Client: What surface does this minibinder cover? The target is an FGGY carbohydrate kinase C-terminal domain-containing protein from Betaproteobacteria, possibly just one domain of it.

Target: MAASVPDSDGVCLVPAFAGLGAPQWNPKARGSMFGITRGTTRAHIARAAMDAIAHQVTDVLDAMRKDAGVPLTNLRVDGGASTNNVLMQTQADLLGICVVRPKMLETTALGVAYLAGLAVGFWSGVDELKQHWQVDAVFERSITNELVNNRRDEWLRAVSAVEYWSNSKG

Starting binder, 75 residues: SSERDEELAEVLEEVVEIFSDYLDSDYLEVYLYYYDEYGEEPGRLSPRARRMFEQQRRSTRAMIEVYEDLIDELR

The two are predicted to dock like this:
């Protein structure tokens, strides 16, 4: 459904149902949806939900980059969301770093097994762990910086509207 | 429920499914970050980054609960 449209056609979902985390840290914020028109379809709403995930992850990682000063070059995602190619591509576009999907279907369980192996000395180190995780796909930024900036600006305007609503004098 | 109620329930189910898949996912940046950037050990997200992601996930769980309750009422 969400993948059947090229974008959300201006629909923006801010899923602030328990407030906004970093960088806003606003517990008064509430979930909102903006940009609905007569042309809005189920597919556009579903796409807006997918886009919101990518934007929220971007917001957190951008805040971490700014605060820590430590560069991020890759993001590995496993589990259910990693099977959604449109979401992975959107994430890579917005972050401007590679998003990596591992080849293993149960990568979360395998990751836990690898960490357990480190704890009991089964693995010699990080390099051995890397050898066991095979890559299924790598997603790189595929759109212009201008388009990314426009999409980020639209998201941040929506977040600002949510904050304005939460902080109104009422 | 009416036909319009069922159409709304279907949209909410799609949204719930998308966010549930996100909650079932692990963003293992910590493993790749150390592996690809520093060439040493898989790192973990800092405690600060983990708190940031946890707040986002808490908001997502709250949304899922609200939408699931609404879906039940529509059907």
């Amino acid at each position: 459904m969400a993948a059947s449209v090229p974008d959300s056609d201006g629909v923006c979902l801010v899923p602030a149902f328990a407030g906004l985390g970093a960088p806003q840290w606003n517990p008064k914020a509430r979930g909102s949806m903006f940009g609905i028109t007569r042309g809005t379809t189920r597919a556009h709403i579903a796409r807006a939900a997918m886009d919101a995930i990518a934007h929220q992850v971007t917001d957190v990682l951008d805040a971490m980059r700014k605060d820590a000063g430590v560069p991020l070059t890759n993001l590995r995602v496993d589990g259910g969301a990693s099977t959604n190619n449109v979401l992975m591509q959107t994430q890579a576009d917005l972050l401007g770093i590679c998003v990596v999907r591992p080849k293993m279907l149960e990568t979360t369980a395998l990751g836990v097994a690898y960490l357990a192996g480190l704890a009991v000395g089964f693995w010699s180190g990080v390099d051995e762990l890397k050898q066991h995780w095979q890559v299924d796909a790598v997603f790189e930024r595929s759109i212009t910086n201008e388009l990314v900036n426009n999409r980020r600006d639209e998201w941040l305007r929506a977040v600002s509207a949510v904050e304005y609503w939460s902080n109104s004098k009422g | 429920s009416s036909e319009r109620d069922e159409e709304l329930a279907e949209v909410l189910e799609e949204v719930v499914e998308i966010f549930s898949d996100y909650l079932d996912s692990d963003y293992l940046e910590v493993y790749l970050y150390y592996y690809d950037e520093y060439g040493e050990e898989p790192g973990r997200l800092s405690p600060r980054a983990r708190r940031m992601f946890e707040q986002q996930r808490r908001s997502t769980r709250a949304m899922i609960e609200v939408y699931e309750d609404l879906i039940d009422e529509l059907r």

Consultant: It covers a largely nonpolar helical face, including target A49, I53, V57, V60 and M64. Around this lie charged R42 and D67, a loop carrying F17, and exposed backbone from R76 to A81. All structures and changes in binding here are computed rather than measured.

Client: What does Y33T do? Binder Y33 sits in a loop against target V70.

Consultant: Computed binding is about level. Threonine only grazes target T73, so the ring's contact seems dispensable in this setting. The starting design remains the parent.

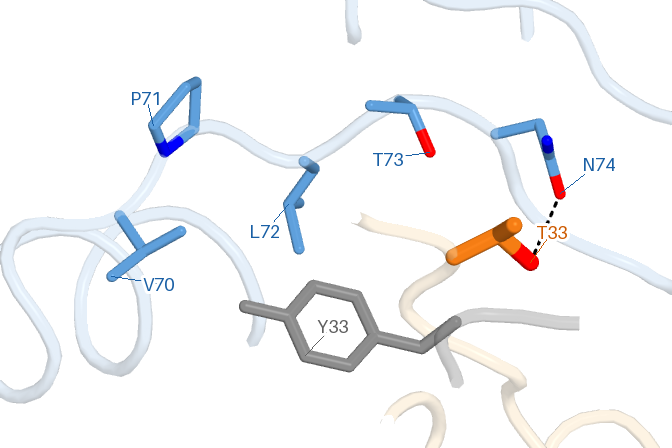
Binder Y33T near target V70, L72 and T73, with the old side chain gray, the new one orange and target residues blue. In every panel, a dashed line is a polar contact in that particular model; the discussion ignores those that don't recur across predictions.

Client: And D21W? In helix 1, binder D21 rests on target G80 and shares a backbone hydrogen bond with A81.

Consultant: Predicted affinity falls sharply, and the variant is dropped. No reliable pose emerges, so I can only infer that tryptophan is too bulky beside this loop.

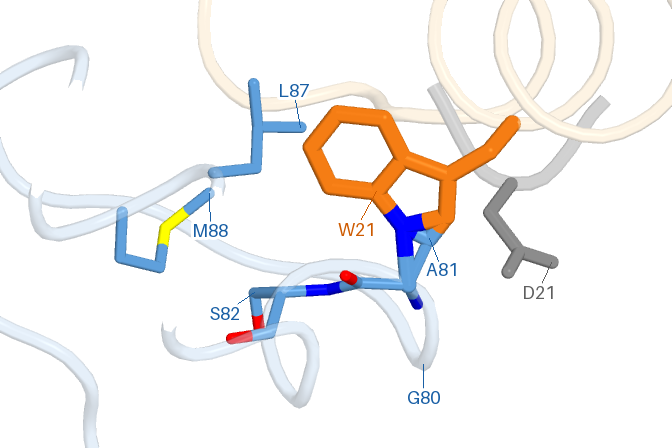
Binder D21W beside target G80, A81 and S82.

Client: What about Y31A with Y35P? Binder Y31, in helix 2, brushes target L115, while loop residue Y35 has no lasting contact.

Consultant: The pair gives a predicted gain and becomes the parent. Neither new residue holds onto the target, but binder Y38, M52 and F53 now meet target M64. The segment may settle differently, though neither substitution can be credited alone.

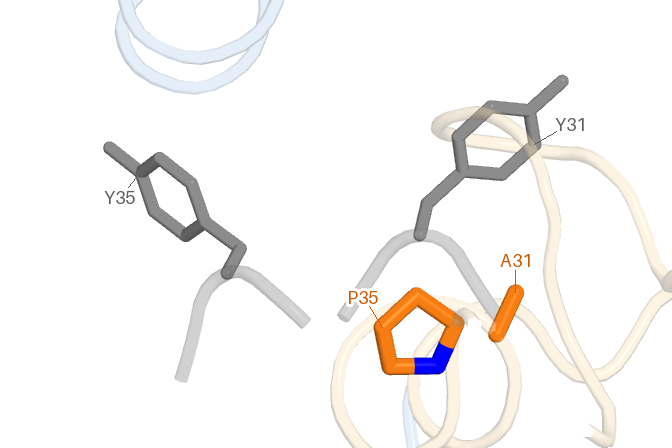
Binder Y31A and Y35P, with the old binder overlaid on the new pose.

Client: How does E14D fare? Binder E14, in helix 1, touches target M1 and A46 and hydrogen-bonds to the A2 backbone.

Consultant: Computed binding goes up, and D14 is carried forward. It keeps the M1 contact and forms a salt bridge with target R42, while binder I18 gains packing on target A46 and A49. The shorter acid probably places its charge better for the arginine.

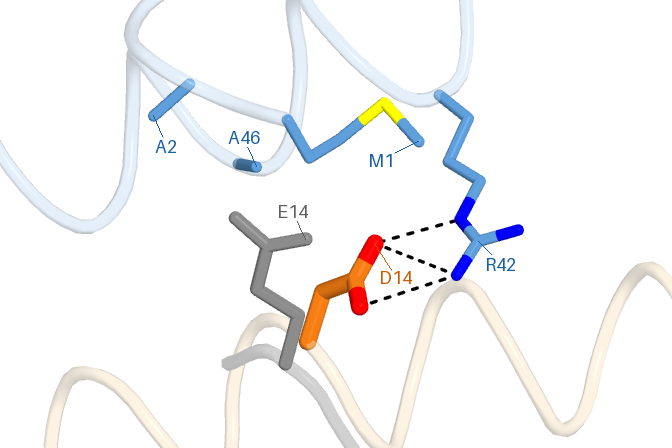
Binder E14D with target M1, A2, R42 and A46.

Client: What happens with M52I? Binder M52, in helix 3, lies against target A22, W25 and M64.

Consultant: There is a large predicted loss, so methionine stays. Isoleucine keeps those partners and adds target V60, but binder Y34 loses contacts with target A68 and V70, and binder F19 leaves target L13. A side chain branched near the backbone may fit less easily than a flexible one.

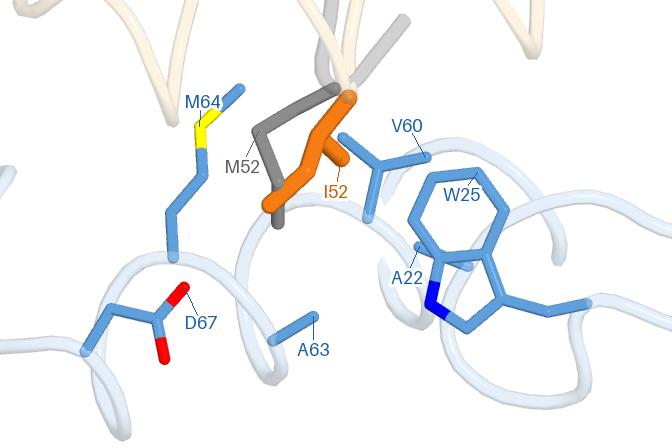
Binder M52I among target A22, W25, V60 and M64.

Client: And Y33Q with S59A? In this parent, binder Y33 touches target L72 and hydrogen-bonds to T73 and N74. Binder S59, in helix 3, contacts target A16 and A18 and hydrogen-bonds to the backbone of A18 and G19.

Consultant: The calculation strongly disfavors the pair, and neither is kept. The pose moves, Q33 has no stable partner, and A59 only skims target G19 and G21. Losing the serine hydroxyl is a plausible cause, but Y33 loses hydrogen bonds too, and the effects cannot be separated.

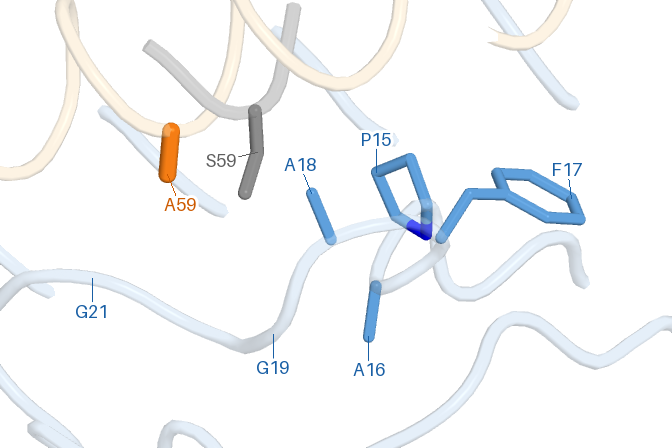
Binder S59A beside target A16, A18, G19 and G21.

Client: What of F19W? Binder F19, in helix 1, nestles among target L13, P15, A49 and I53.

Consultant: By the model, this variant is far less likely to bind, so the parent stands. Tryptophan loses A49, the binder shifts, and binder Y34 and Y38 lose contacts. The pocket appears too tight for the larger ring.

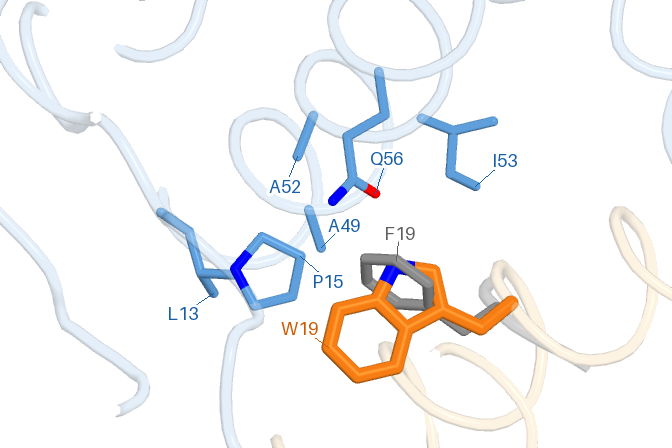
Binder F19W among target L13, P15, A49 and I53.

Client: How about E10F with L28M? Binder E10, in helix 1, forms a salt bridge with target R42. Binder L28, in helix 2, pairs backbone to backbone with target R76.

Consultant: Computed binding goes down, and both are discarded. F10 still touches R42 but cannot pair with its charge, while M28 keeps the backbone bond and leans on R76. The lost salt bridge may matter, although the pose also shifts and either substitution could be responsible.

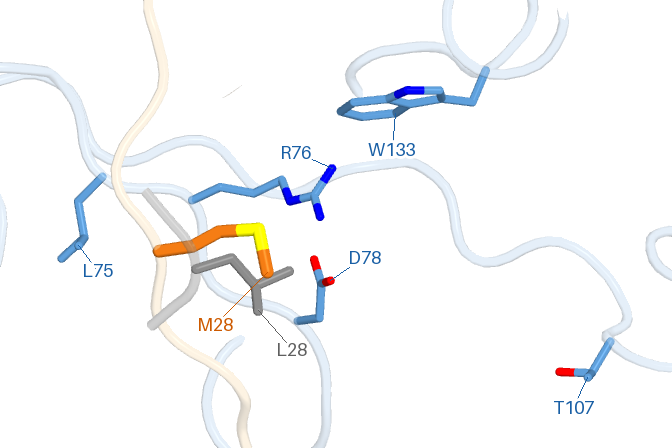
Binder L28M near target L75, R76 and W133.

Client: What does Y67F do? Binder Y67, in helix 3, lies against target F17.

Consultant: Predicted affinity rises, making this the parent. Phenylalanine keeps the F17 contact, and binder F53 picks up target V57. Removing the hydroxyl plausibly suits a nonpolar neighborhood, where a polar group gives up water for little return.

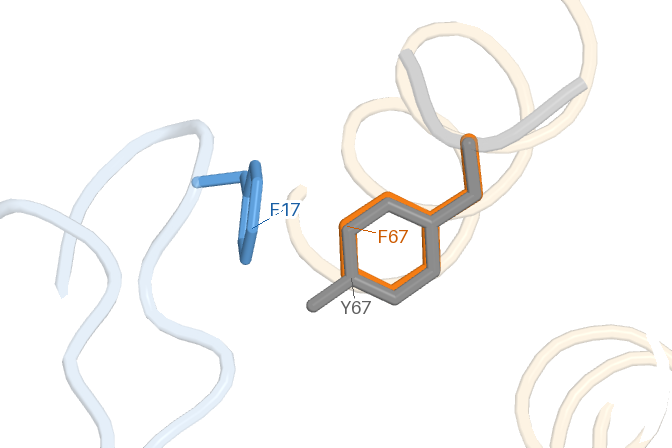
Binder Y67F beside target F17.

Client: And L32I? Binder L32, in helix 2, has no consistent contact with the target.

Consultant: The prediction is essentially unchanged, and the parent keeps leucine. Isoleucine finds no partner either, which probably explains the indifference.

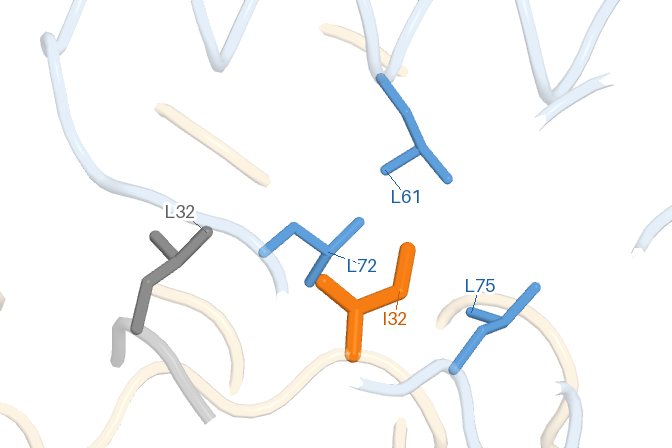
Binder L32I with target L61, L72 and L75, the old binder overlaid on the new pose.

Client: What about L28I, where binder L28 has that backbone bond to target R76?

Consultant: Computed binding holds about steady, and L28 stays. Isoleucine makes no persistent contact, but binder V30 now meets target R76 and binder M52 meets target W25, perhaps compensating.

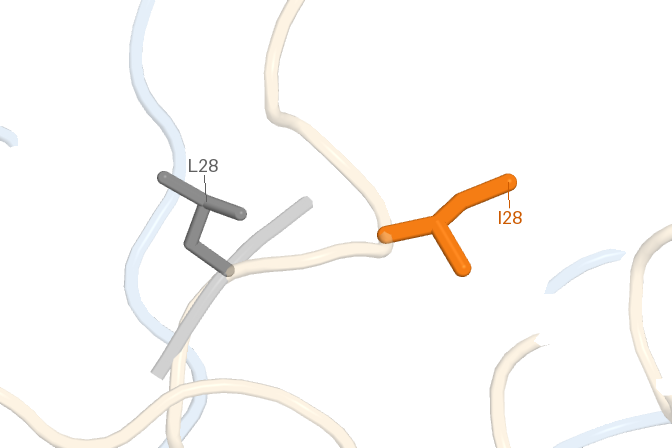
Binder L28I, with the old binder superimposed on the new pose.

Client: How does D26Q fare? Binder loop residue D26 shares a backbone hydrogen bond with target D78, with their negative charges close together.

Consultant: It is favored by the calculation and joins the parent. Glutamine preserves the backbone bond and presumably relieves the repulsion. Binder L28 also gains contact with target W133, while binder E29 and Y34 gain hydrogen bonds to the target's R76 backbone and D67, respectively.

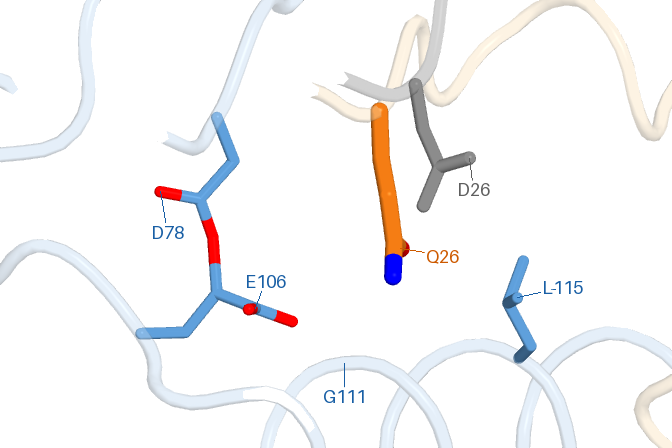
Binder D26Q near target D78, E106 and L115.

Client: What does M52I do on this parent, where binder M52 touches target A22, A63 and M64?

Consultant: Predicted affinity falls, and methionine is retained. Isoleucine trades A63 for target W25 and V60, so the contacts offer no clear explanation. Losses on both parents suggest that its shape, or its weaker preference for helices, is unsuitable here.

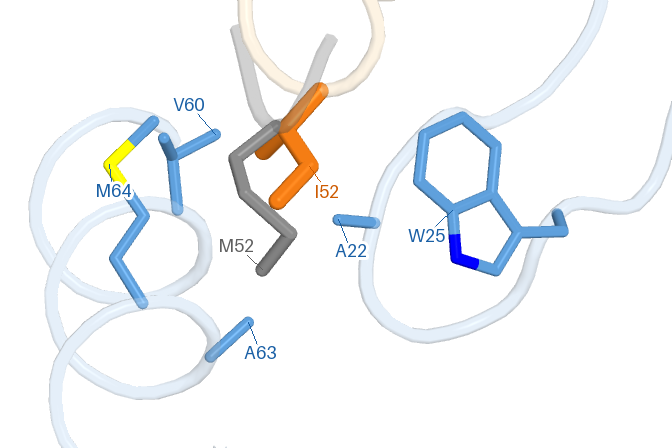
Binder M52I with target A22, W25, V60, A63 and M64.

Client: And Y27D? Binder loop residue Y27 rests on target V57, L75 and V77.

Consultant: That brings a predicted loss and is not adopted. D27 makes a backbone hydrogen bond to target D78, but the ring's packing is gone and the pose moves. Binder D21, Q26 and L28 lose their backbone pairings, suggesting that the ring anchors this whole stretch.

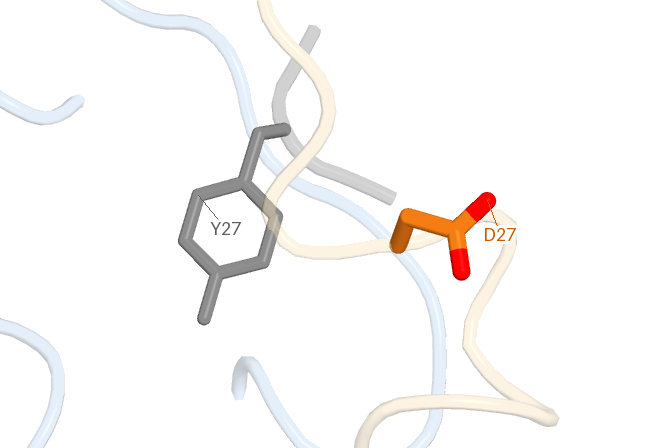
Binder Y27D, with the old binder overlaid on the new pose.

Client: What about F67Y? Binder F67 currently sits against target F17.

Consultant: Computed binding drops steeply, so F67 stays. Tyrosine still touches F17, while binder E29 loses contacts with target L75 and R76. The direction agrees with the earlier comparison in suggesting that the hydroxyl is costly, though the local contacts do not explain the size.

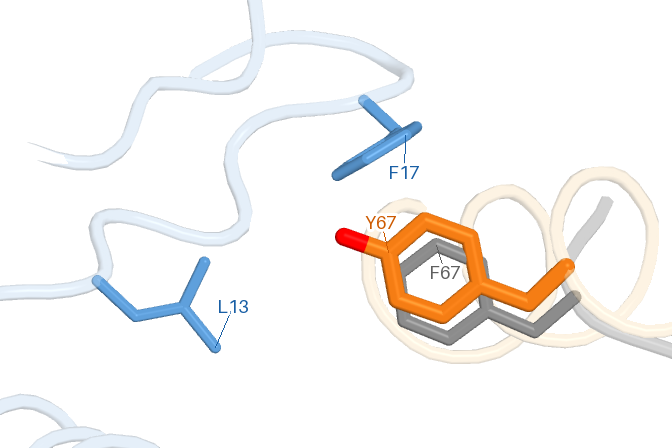
Binder F67Y beside target L13 and F17.

Client: Which design comes out best overall?

Consultant: The one carrying E14D, D26Q, Y31A, Y35P and Y67F. By the model it is far more likely to bind than the starting design, and its interface is confidently predicted.

Final binder: SSERDEELAEVLEDVVEIFSDYLDSQYLEVALYYPDEYGEEPGRLSPRARRMFEQQRRSTRAMIEVFEDLIDELR

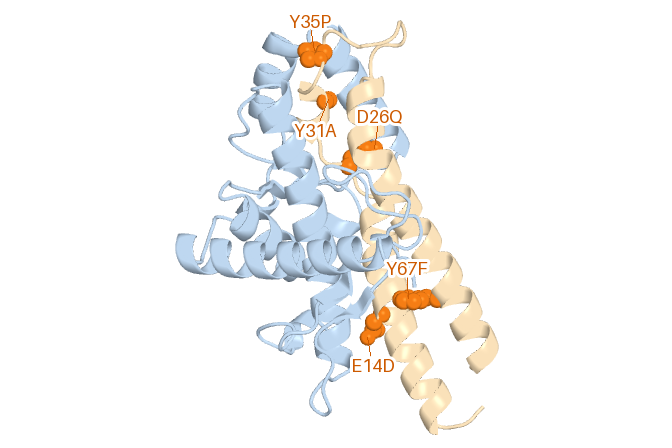
The final complex, with the target pale blue, the binder pale orange and side chains that differ from the start as orange spheres.

Client: So what does this target want from a binder?

Consultant: The predictions favor nonpolar side chains of well-matched shape: binder F19 in the pocket by target P15 and I53, binder Y27 on target V57, L75 and V77, flexible binder M52 by target M64, and binder F67 against target F17.

Around that core, they favor acids facing target R42, especially aspartate at binder position 14, and neutral glutamine at position 26 beside target D78. The best model also keeps binder D21, Q26, L28 and S59 hydrogen-bonded to target backbone, although the case for S59, like that for E10, rests on a paired substitution.

The calculations argue against tryptophan at binder position 19 or 21, aspartate at 26 or 27, isoleucine at 52, and a ring hydroxyl at 67.